The target is a methyltransferase sequence from Pseudomonadota: MLIHRADALPELMEACGRRLGAVHLRFVHPEAEAPAIRVLVSARKGSRAPLVVLPPLVLHGPEGRFTDTAARLHAGQMRLPMRPSG

The starting binder is a nanobody, numbered sequentially rather than by an antibody scheme: QVQLQESGGGLVQAGDSLRLSCAASGRDFIYYRIGWFRQAPGKEREFVAASGARGQYADSVKGRFTISRNNAKNTVYLQMNSLKPEDTAVYYCVAQDYDSPDDFDDLEADKYWGQGTQVTVSS

The site on the target consists mostly of loop residues: Asp7, Pro30, Glu31, Pro35, Leu59, His60 and the stretch from Pro62 to Phe66. Strands contribute Arg5, Ile37 and Arg38, and a helix adds His74. All structures and binding outcomes here are computed, and none is measured in an assay. Mutations are always in the binder, and each variant is compared with the baseline, the best design so far.

## Variant 1

Gln56Glu changes a CDR2 residue that grazes target Glu63. Tyr98Arg replaces a CDR3 ring that rests on target Pro30 and His60. According to the prediction, the pair makes the binder worse at holding the target. No reliable pose emerges, so the cause is uncertain, though charge repulsion at 56 or loss of the ring could contribute.

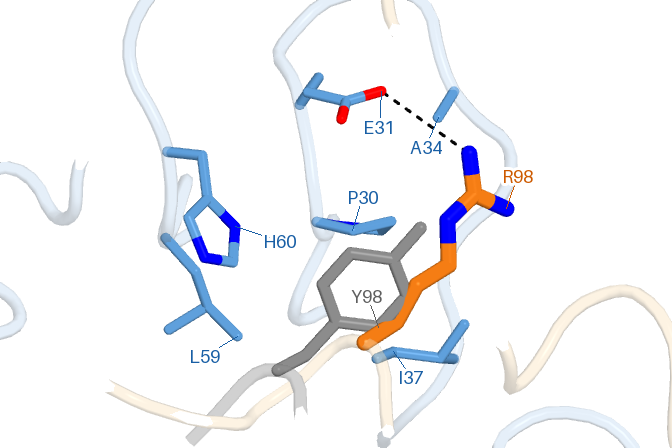
Tyr98Arg near target Pro30 and His60, with the old side chain gray, the new one orange and target residues blue. Each close-up shows one of several predicted models, with close polar atoms joined by dashes; the discussion ignores those that don't recur across predictions.

## Variant 2

Asp99Glu lengthens a CDR3 side chain that forms a salt bridge with target Arg38. Modeling suggests that the binder gains affinity, and this becomes the baseline. Glu99 keeps the bridge and also packs against the arginine, while binder Tyr31 gains contact with target Arg5. The extra methylene probably supplies reach and packing surface without sacrificing charge.

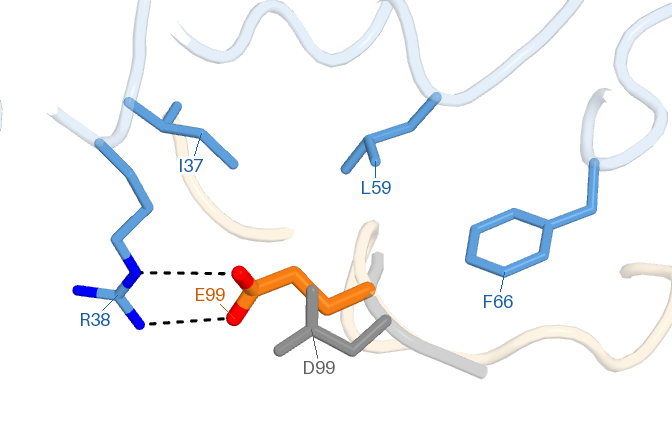
Asp99Glu beside target Ile37 and Arg38.

## Variant 3

Arg54Thr removes a CDR2 salt bridge to target Glu63, and Tyr98Phe takes the hydroxyl off the ring lying on target Pro30 and His60. The computed verdict is a much weaker binder. Its pose is unreliable; losing the bridge is a plausible cause, but the two effects cannot be separated.

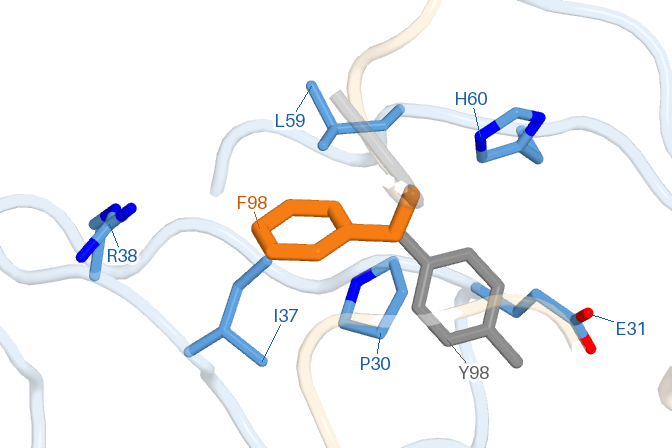
Tyr98Phe, laid onto the baseline pose, near target Pro30 and His60.

## Variant 4

Gly52Ser adds a side chain where CDR2 only brushes target Glu31, and Tyr98Trp enlarges the ring on target Pro30 and His60. Applied to the baseline, they are predicted to favor binding, and both are carried forward. Trp98 extends its packing to target Glu31. Ser52 hydrogen-bonds to the backbone of target Pro62, which binder Ala53 and Arg54 also engage. Broader ring coverage and a better anchored CDR2 may both help.

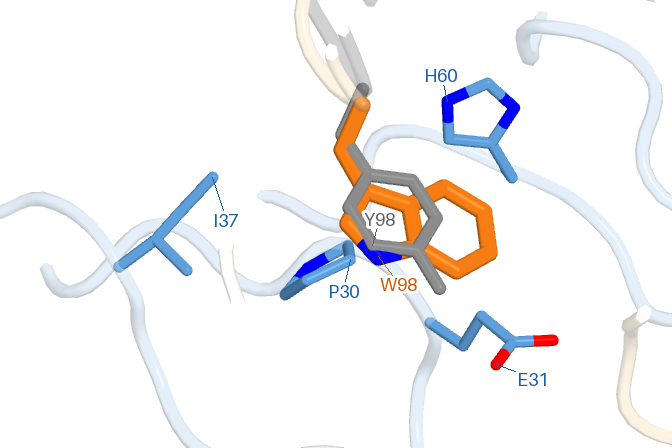
Tyr98Trp with target Pro30, Glu31 and His60.

## Variant 5

In CDR1, Ile30Leu alters a residue touching target Ile37, and Tyr31Phe one touching target Arg5 and Ile37. The prediction has the binder holding the target better, so both join the baseline. Leu30 lies against target Pro35 instead, and Phe31 adds target Arg38 to its contacts. The pair probably fits this patch more snugly, since arginine stems, like isoleucine and proline, offer nonpolar surface.

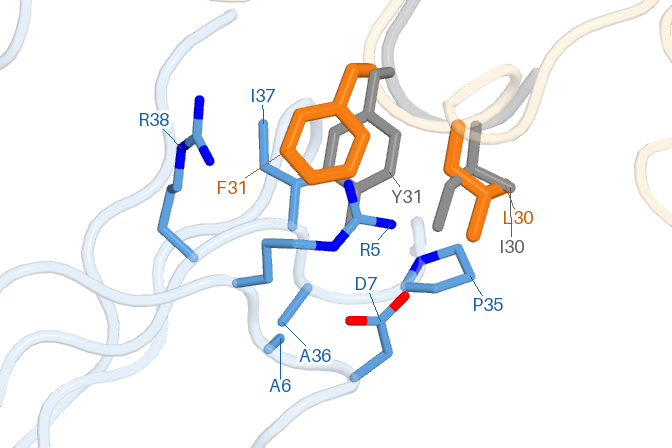
Ile30Leu and Tyr31Phe among target Arg5, Pro35, Ile37 and Arg38.

## Variant 6

Ile34Met in CDR1 and Asp97Ser in CDR3 change residues with no steady target contact. Modeling suggests that the binder retains about the same affinity, and the baseline stands. Neither new side chain engages the target, which may explain the tolerance.

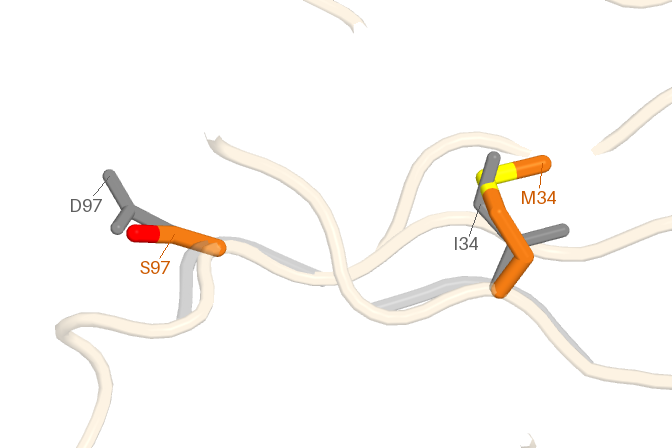
Ile34Met and Asp97Ser, with no target residue close enough to draw.

## Variant 7

Glu99Asp shortens the acid that packs on target Ile37 and Arg38 and pairs with the latter. Asp103Pro replaces a CDR3 residue here just touching target Arg65. The result is probably a much worse binder, by the model's estimate. Asp99 keeps the salt bridge but not the packing, Pro103 loses contact, and binder Arg33 no longer packs on target Gly64. The shorter acid likely costs something, as variant 2 implies, and proline may also strain the loop.

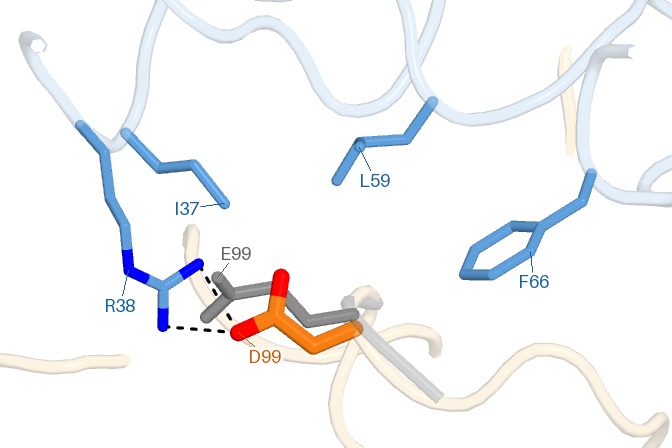
Glu99Asp beside target Ile37 and Arg38.

## Variant 8

Asp97Ser returns with Asp102Tyr, and neither CDR3 aspartate contacts the target steadily. Together they favor binding in the model and enter the baseline. The new residues make no steady contact either, so contacts do not explain the gain. Removing two negative charges might alter the loop's preferred shape.

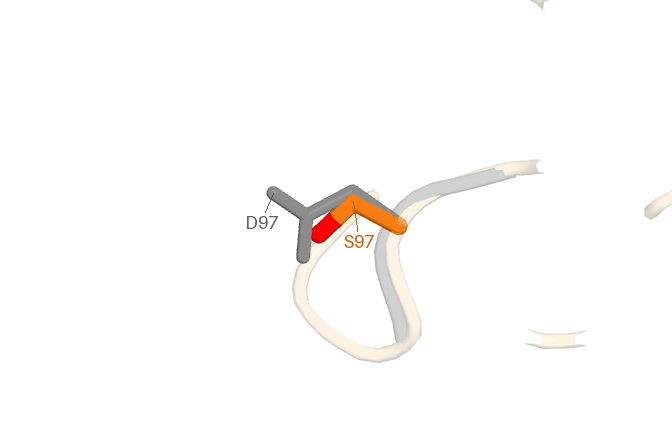
Asp97Ser, with no target residue close enough to draw.

## Variant 9

Arg33His replaces a CDR1 residue that packs on target Gly64 and hydrogen-bonds to its backbone. Asp103Val removes an acid now paired with target Arg65. According to the prediction, the binder becomes far worse at holding the target. No dependable pose is found. Histidine may be too short, and valine cannot form a salt bridge.

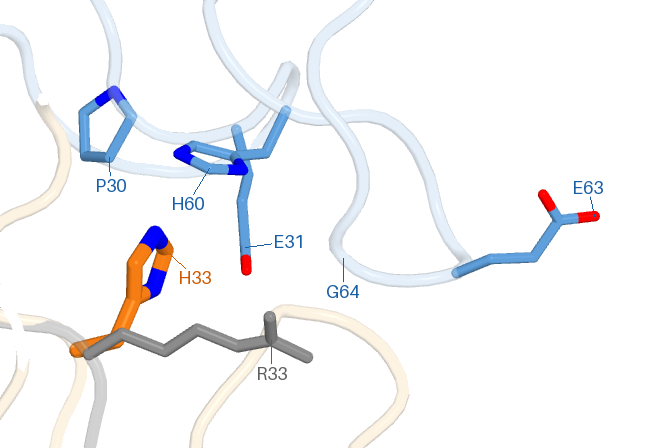
Arg33His near target Glu31, His60 and Gly64.

## Variant 10

Asp28Trp removes a CDR1 salt bridge to target Arg5, and Trp98Val shrinks the residue covering target Pro30, Glu31 and His60. Modeling suggests a large loss of affinity. Trp28 finds no steady partner. Val98 keeps its backbone hydrogen bond to target His60 but packs only on Pro30, and binder Glu99 loses its packing too. The large ring may therefore support its neighbor, though the lost bridge could also matter.

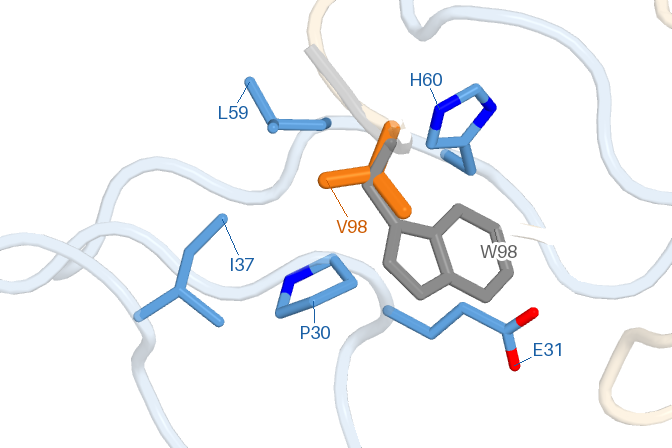
Trp98Val with target Pro30, Glu31 and His60.

## Variant 11

Glu99Ala truncates the side chain that packs on target Ile37 and Arg38 and bridges to Arg38. The modelled result is a far poorer binder. Ala99 merely grazes target Leu59 and Phe66, and binder Leu30 slips off target Pro35. This lone mutation ties the loss to position 99, where both charge and reach appear to matter.

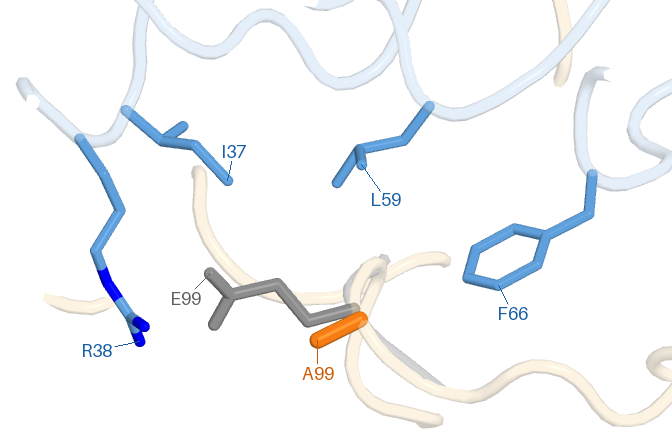
Glu99Ala among target Ile37, Arg38, Leu59 and Phe66.

## Variant 12

Arg27Tyr replaces a CDR1 residue that pairs with target Asp7 while lying near the like-charged target Arg5. Ser52Tyr replaces the hydrogen-bond donor to the backbone of target Pro62. Applied to the baseline, they are predicted to disfavor binding strongly. Tyr27 has no steady contact, and Tyr52 only skims target Glu31. Binder Ala53 releases target Pro62, and Leu30 leaves target Pro35. A bulky ring at 52 may push CDR2 away.

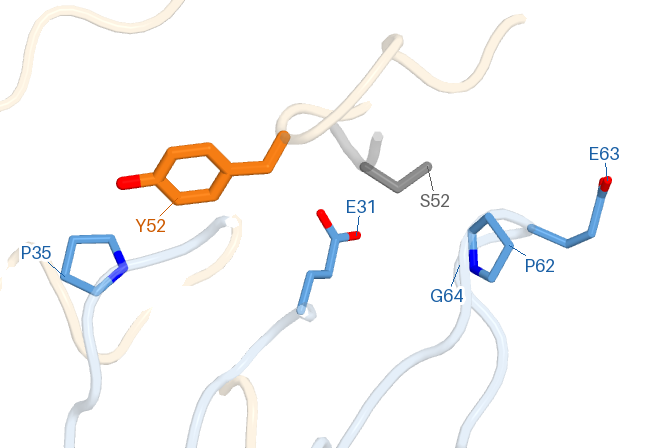
Ser52Tyr near target Glu31 and Pro62.

## Variant 13

Phe31Tyr restores a hydroxyl to the ring on target Arg5, Ile37 and Arg38, while Ile34Leu alters a residue without steady contact. The prediction is a weaker hold on the target. Tyr31 keeps the packing and adds a hydrogen bond to the backbone of target Ile37, and Leu34 stays uninvolved. The contacts do not explain the decline, but a new hydrogen bond need not repay the cost of stripping water from a hydroxyl.

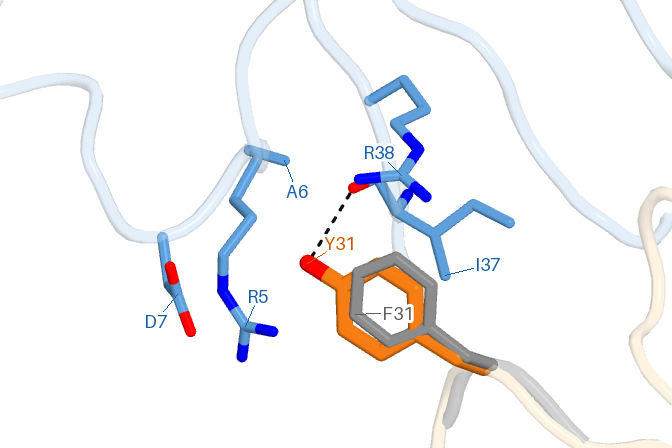
Phe31Tyr against target Arg5, Ile37 and Arg38.

## Variant 14

Arg27Ser removes the partner of target Asp7, and Gly55Arg enlarges a CDR2 residue that brushes target Pro62 and Glu63. Modeling suggests that affinity falls sharply. Neither new residue makes steady contact. Binder Ser52 and Ala53 lose their hydrogen bonds to target Pro62, and Arg33 trades packing on target Gly64 for a hydrogen bond to target His60. Glycine may permit a turn that keeps CDR2 seated, although the missing salt bridge may share the blame.

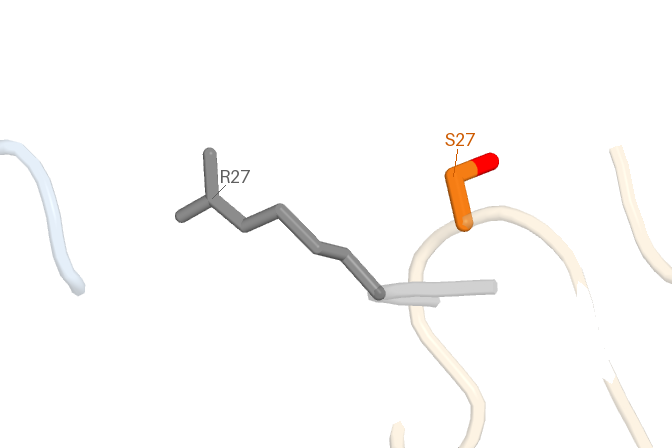
Arg27Ser, with the baseline laid onto the new pose and no target residue close enough to draw.

## Variant 15

Leu30Tyr changes the residue on target Pro35, and Phe31Tyr again changes the ring on target Arg5, Ile37 and Arg38. The computation points to a worse binder. Both tyrosines keep those contacts, and Tyr31 again bonds to the backbone of target Ile37. Two predicted declines now share Phe31Tyr, suggesting that the hydroxyl is unwelcome, though neither variant isolates it.

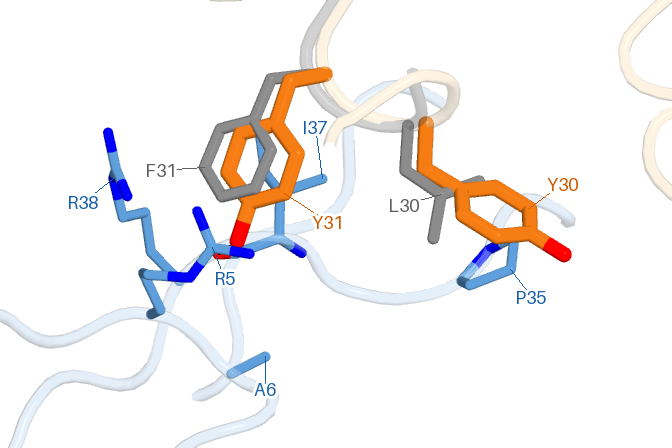
Leu30Tyr and Phe31Tyr near target Arg5, Pro35, Ile37 and Arg38.

## Variant 16

Ser52Pro removes the hydroxyl bonded to the backbone of target Pro62, and Pro101Leu changes a CDR3 residue resting on target Phe66 and His74. In the model, the pair strongly disfavors binding. Binder Pro52 packs on target Glu31 and Gly64, but Ala53 and Arg54 lose their backbone bonds to target Pro62. Leu101 retains only target His74. Adding one proline and removing another may reshape both loops.

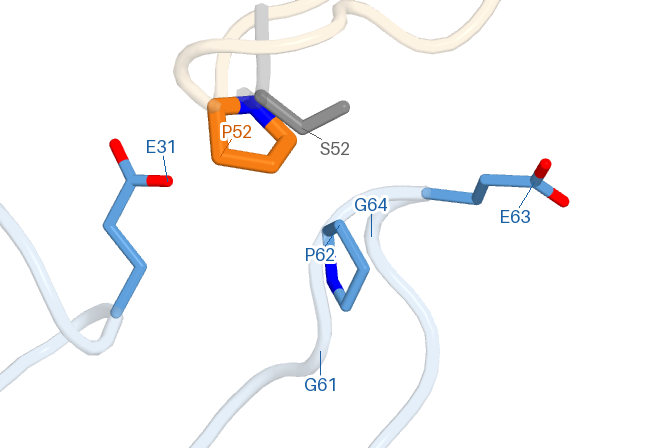
Ser52Pro near target Glu31, Pro62 and Gly64.

## Variant 17

Arg54Asn and Asp103Glu alter the salt-bridge partners of target Glu63 and Arg65, respectively. According to the prediction, the binder holds the target less well. Asn54 keeps its contacts with target Pro62 but offers Glu63 only a hydrogen bond. Glu103 barely reaches target Gly64 and Arg65, and binder Pro101 leaves target Phe66. Losing two ion pairs probably accounts for the decline, and a longer acid is evidently not always a better fit.

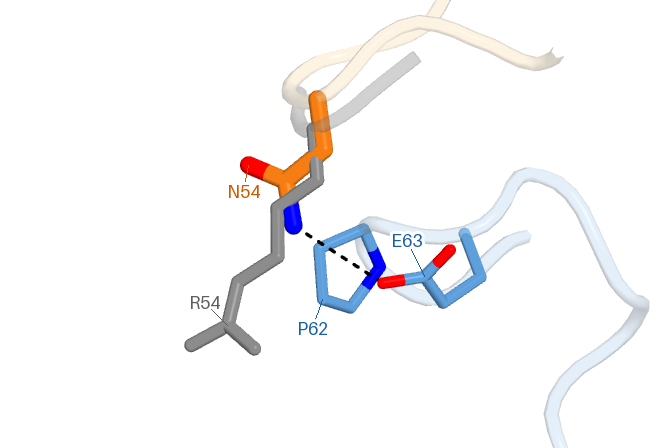
Arg54Asn beside target Pro62 and Glu63.

## Variant 18

Arg33Asn shortens the residue bonded to target Gly64, and Glu99Ser removes the acid paired with target Arg38. Modeling suggests that the binder loses much of its affinity. No trustworthy pose remains, perhaps because both replacements are too short and neither is charged.

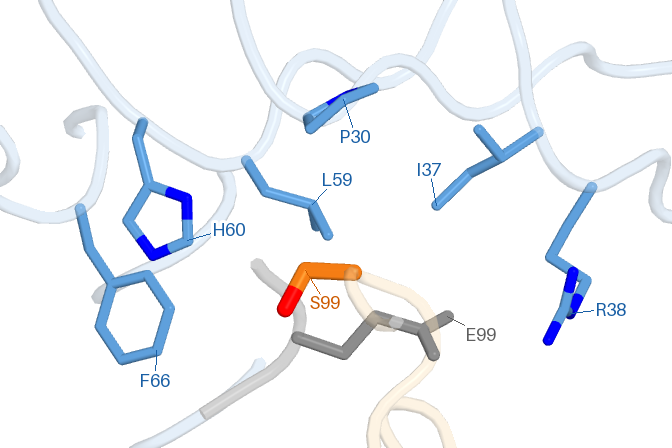
Glu99Ser near target Ile37 and Arg38.

## Variant 19

Asp28Gly and Glu99Arg replace the acids that pair with target Arg5 and Arg38, respectively. The expected result is a far worse binder. The model cannot place it with confidence. Both salt bridges become impossible, and Arg99 would presumably repel target Arg38.

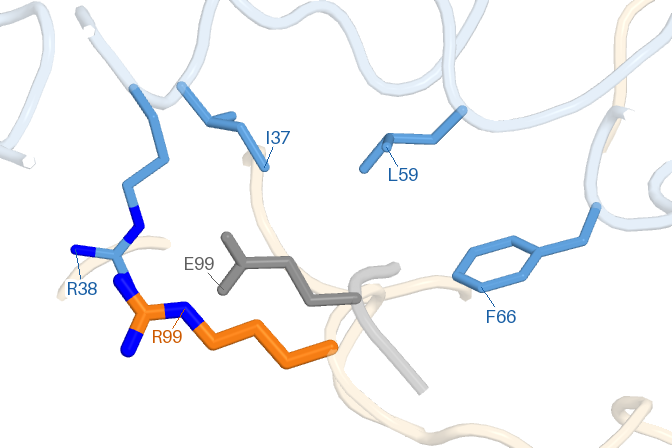
Glu99Arg, laid onto the baseline pose, near target Ile37 and Arg38.

## The final design

The best design is variant 8: QVQLQESGGGLVQAGDSLRLSCAASGRDFLFYRIGWFRQAPGKEREFVAASSARGQYADSVKGRFTISRNNAKNTVYLQMNSLKPEDTAVYYCVAQSWESPYDFDDLEADKYWGQGTQVTVSS

It carries Ile30Leu, Tyr31Phe, Gly52Ser, Asp97Ser, Tyr98Trp, Asp99Glu and Asp102Tyr. It is predicted to bind far better than the starting nanobody, with a confidently modelled interface.

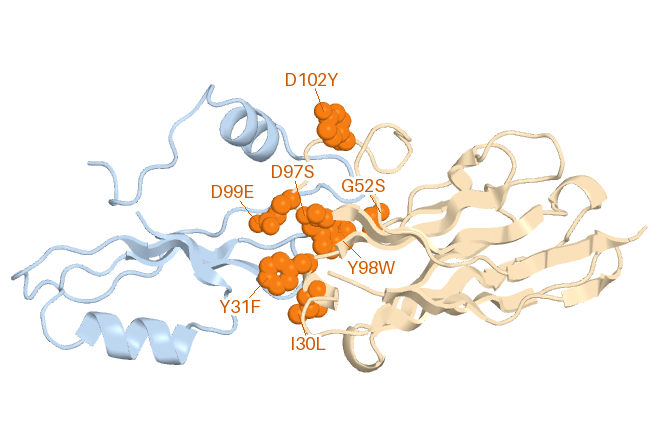
The final complex, with the target pale blue, the binder pale orange and side chains that differ from the start as orange spheres.

## What the target wants

The clearest preference in the predictions is glutamate at binder position 99, long enough to pack on target Ile37 and Arg38 while pairing with the arginine. Other preferences rest on paired mutations and are less certain. They include a broad tryptophan at 98 over target Pro30, Glu31 and His60, nonpolar Leu30 and Phe31 on the patch around target Pro35 and Ile37, and Pro101 against target Phe66 and His74. In CDR2, a small hydrogen-bonding serine at 52 and glycine at 55 appear to keep the loop against target Pro62.

The predictions also favor complementary charges, with binder Arg27, Asp28, Arg54 and Asp103 meeting target Asp7, Arg5, Glu63 and Arg65, respectively, and they favor binder Arg33 reaching target Gly64. Ser97 and Tyr102 are favored together despite making no steady contact. The changes to avoid are shortening, neutralizing or reversing the acid at 99, shrinking 98, placing a bulky ring or proline at 52, adding a hydroxyl at 31, and giving up salt bridges.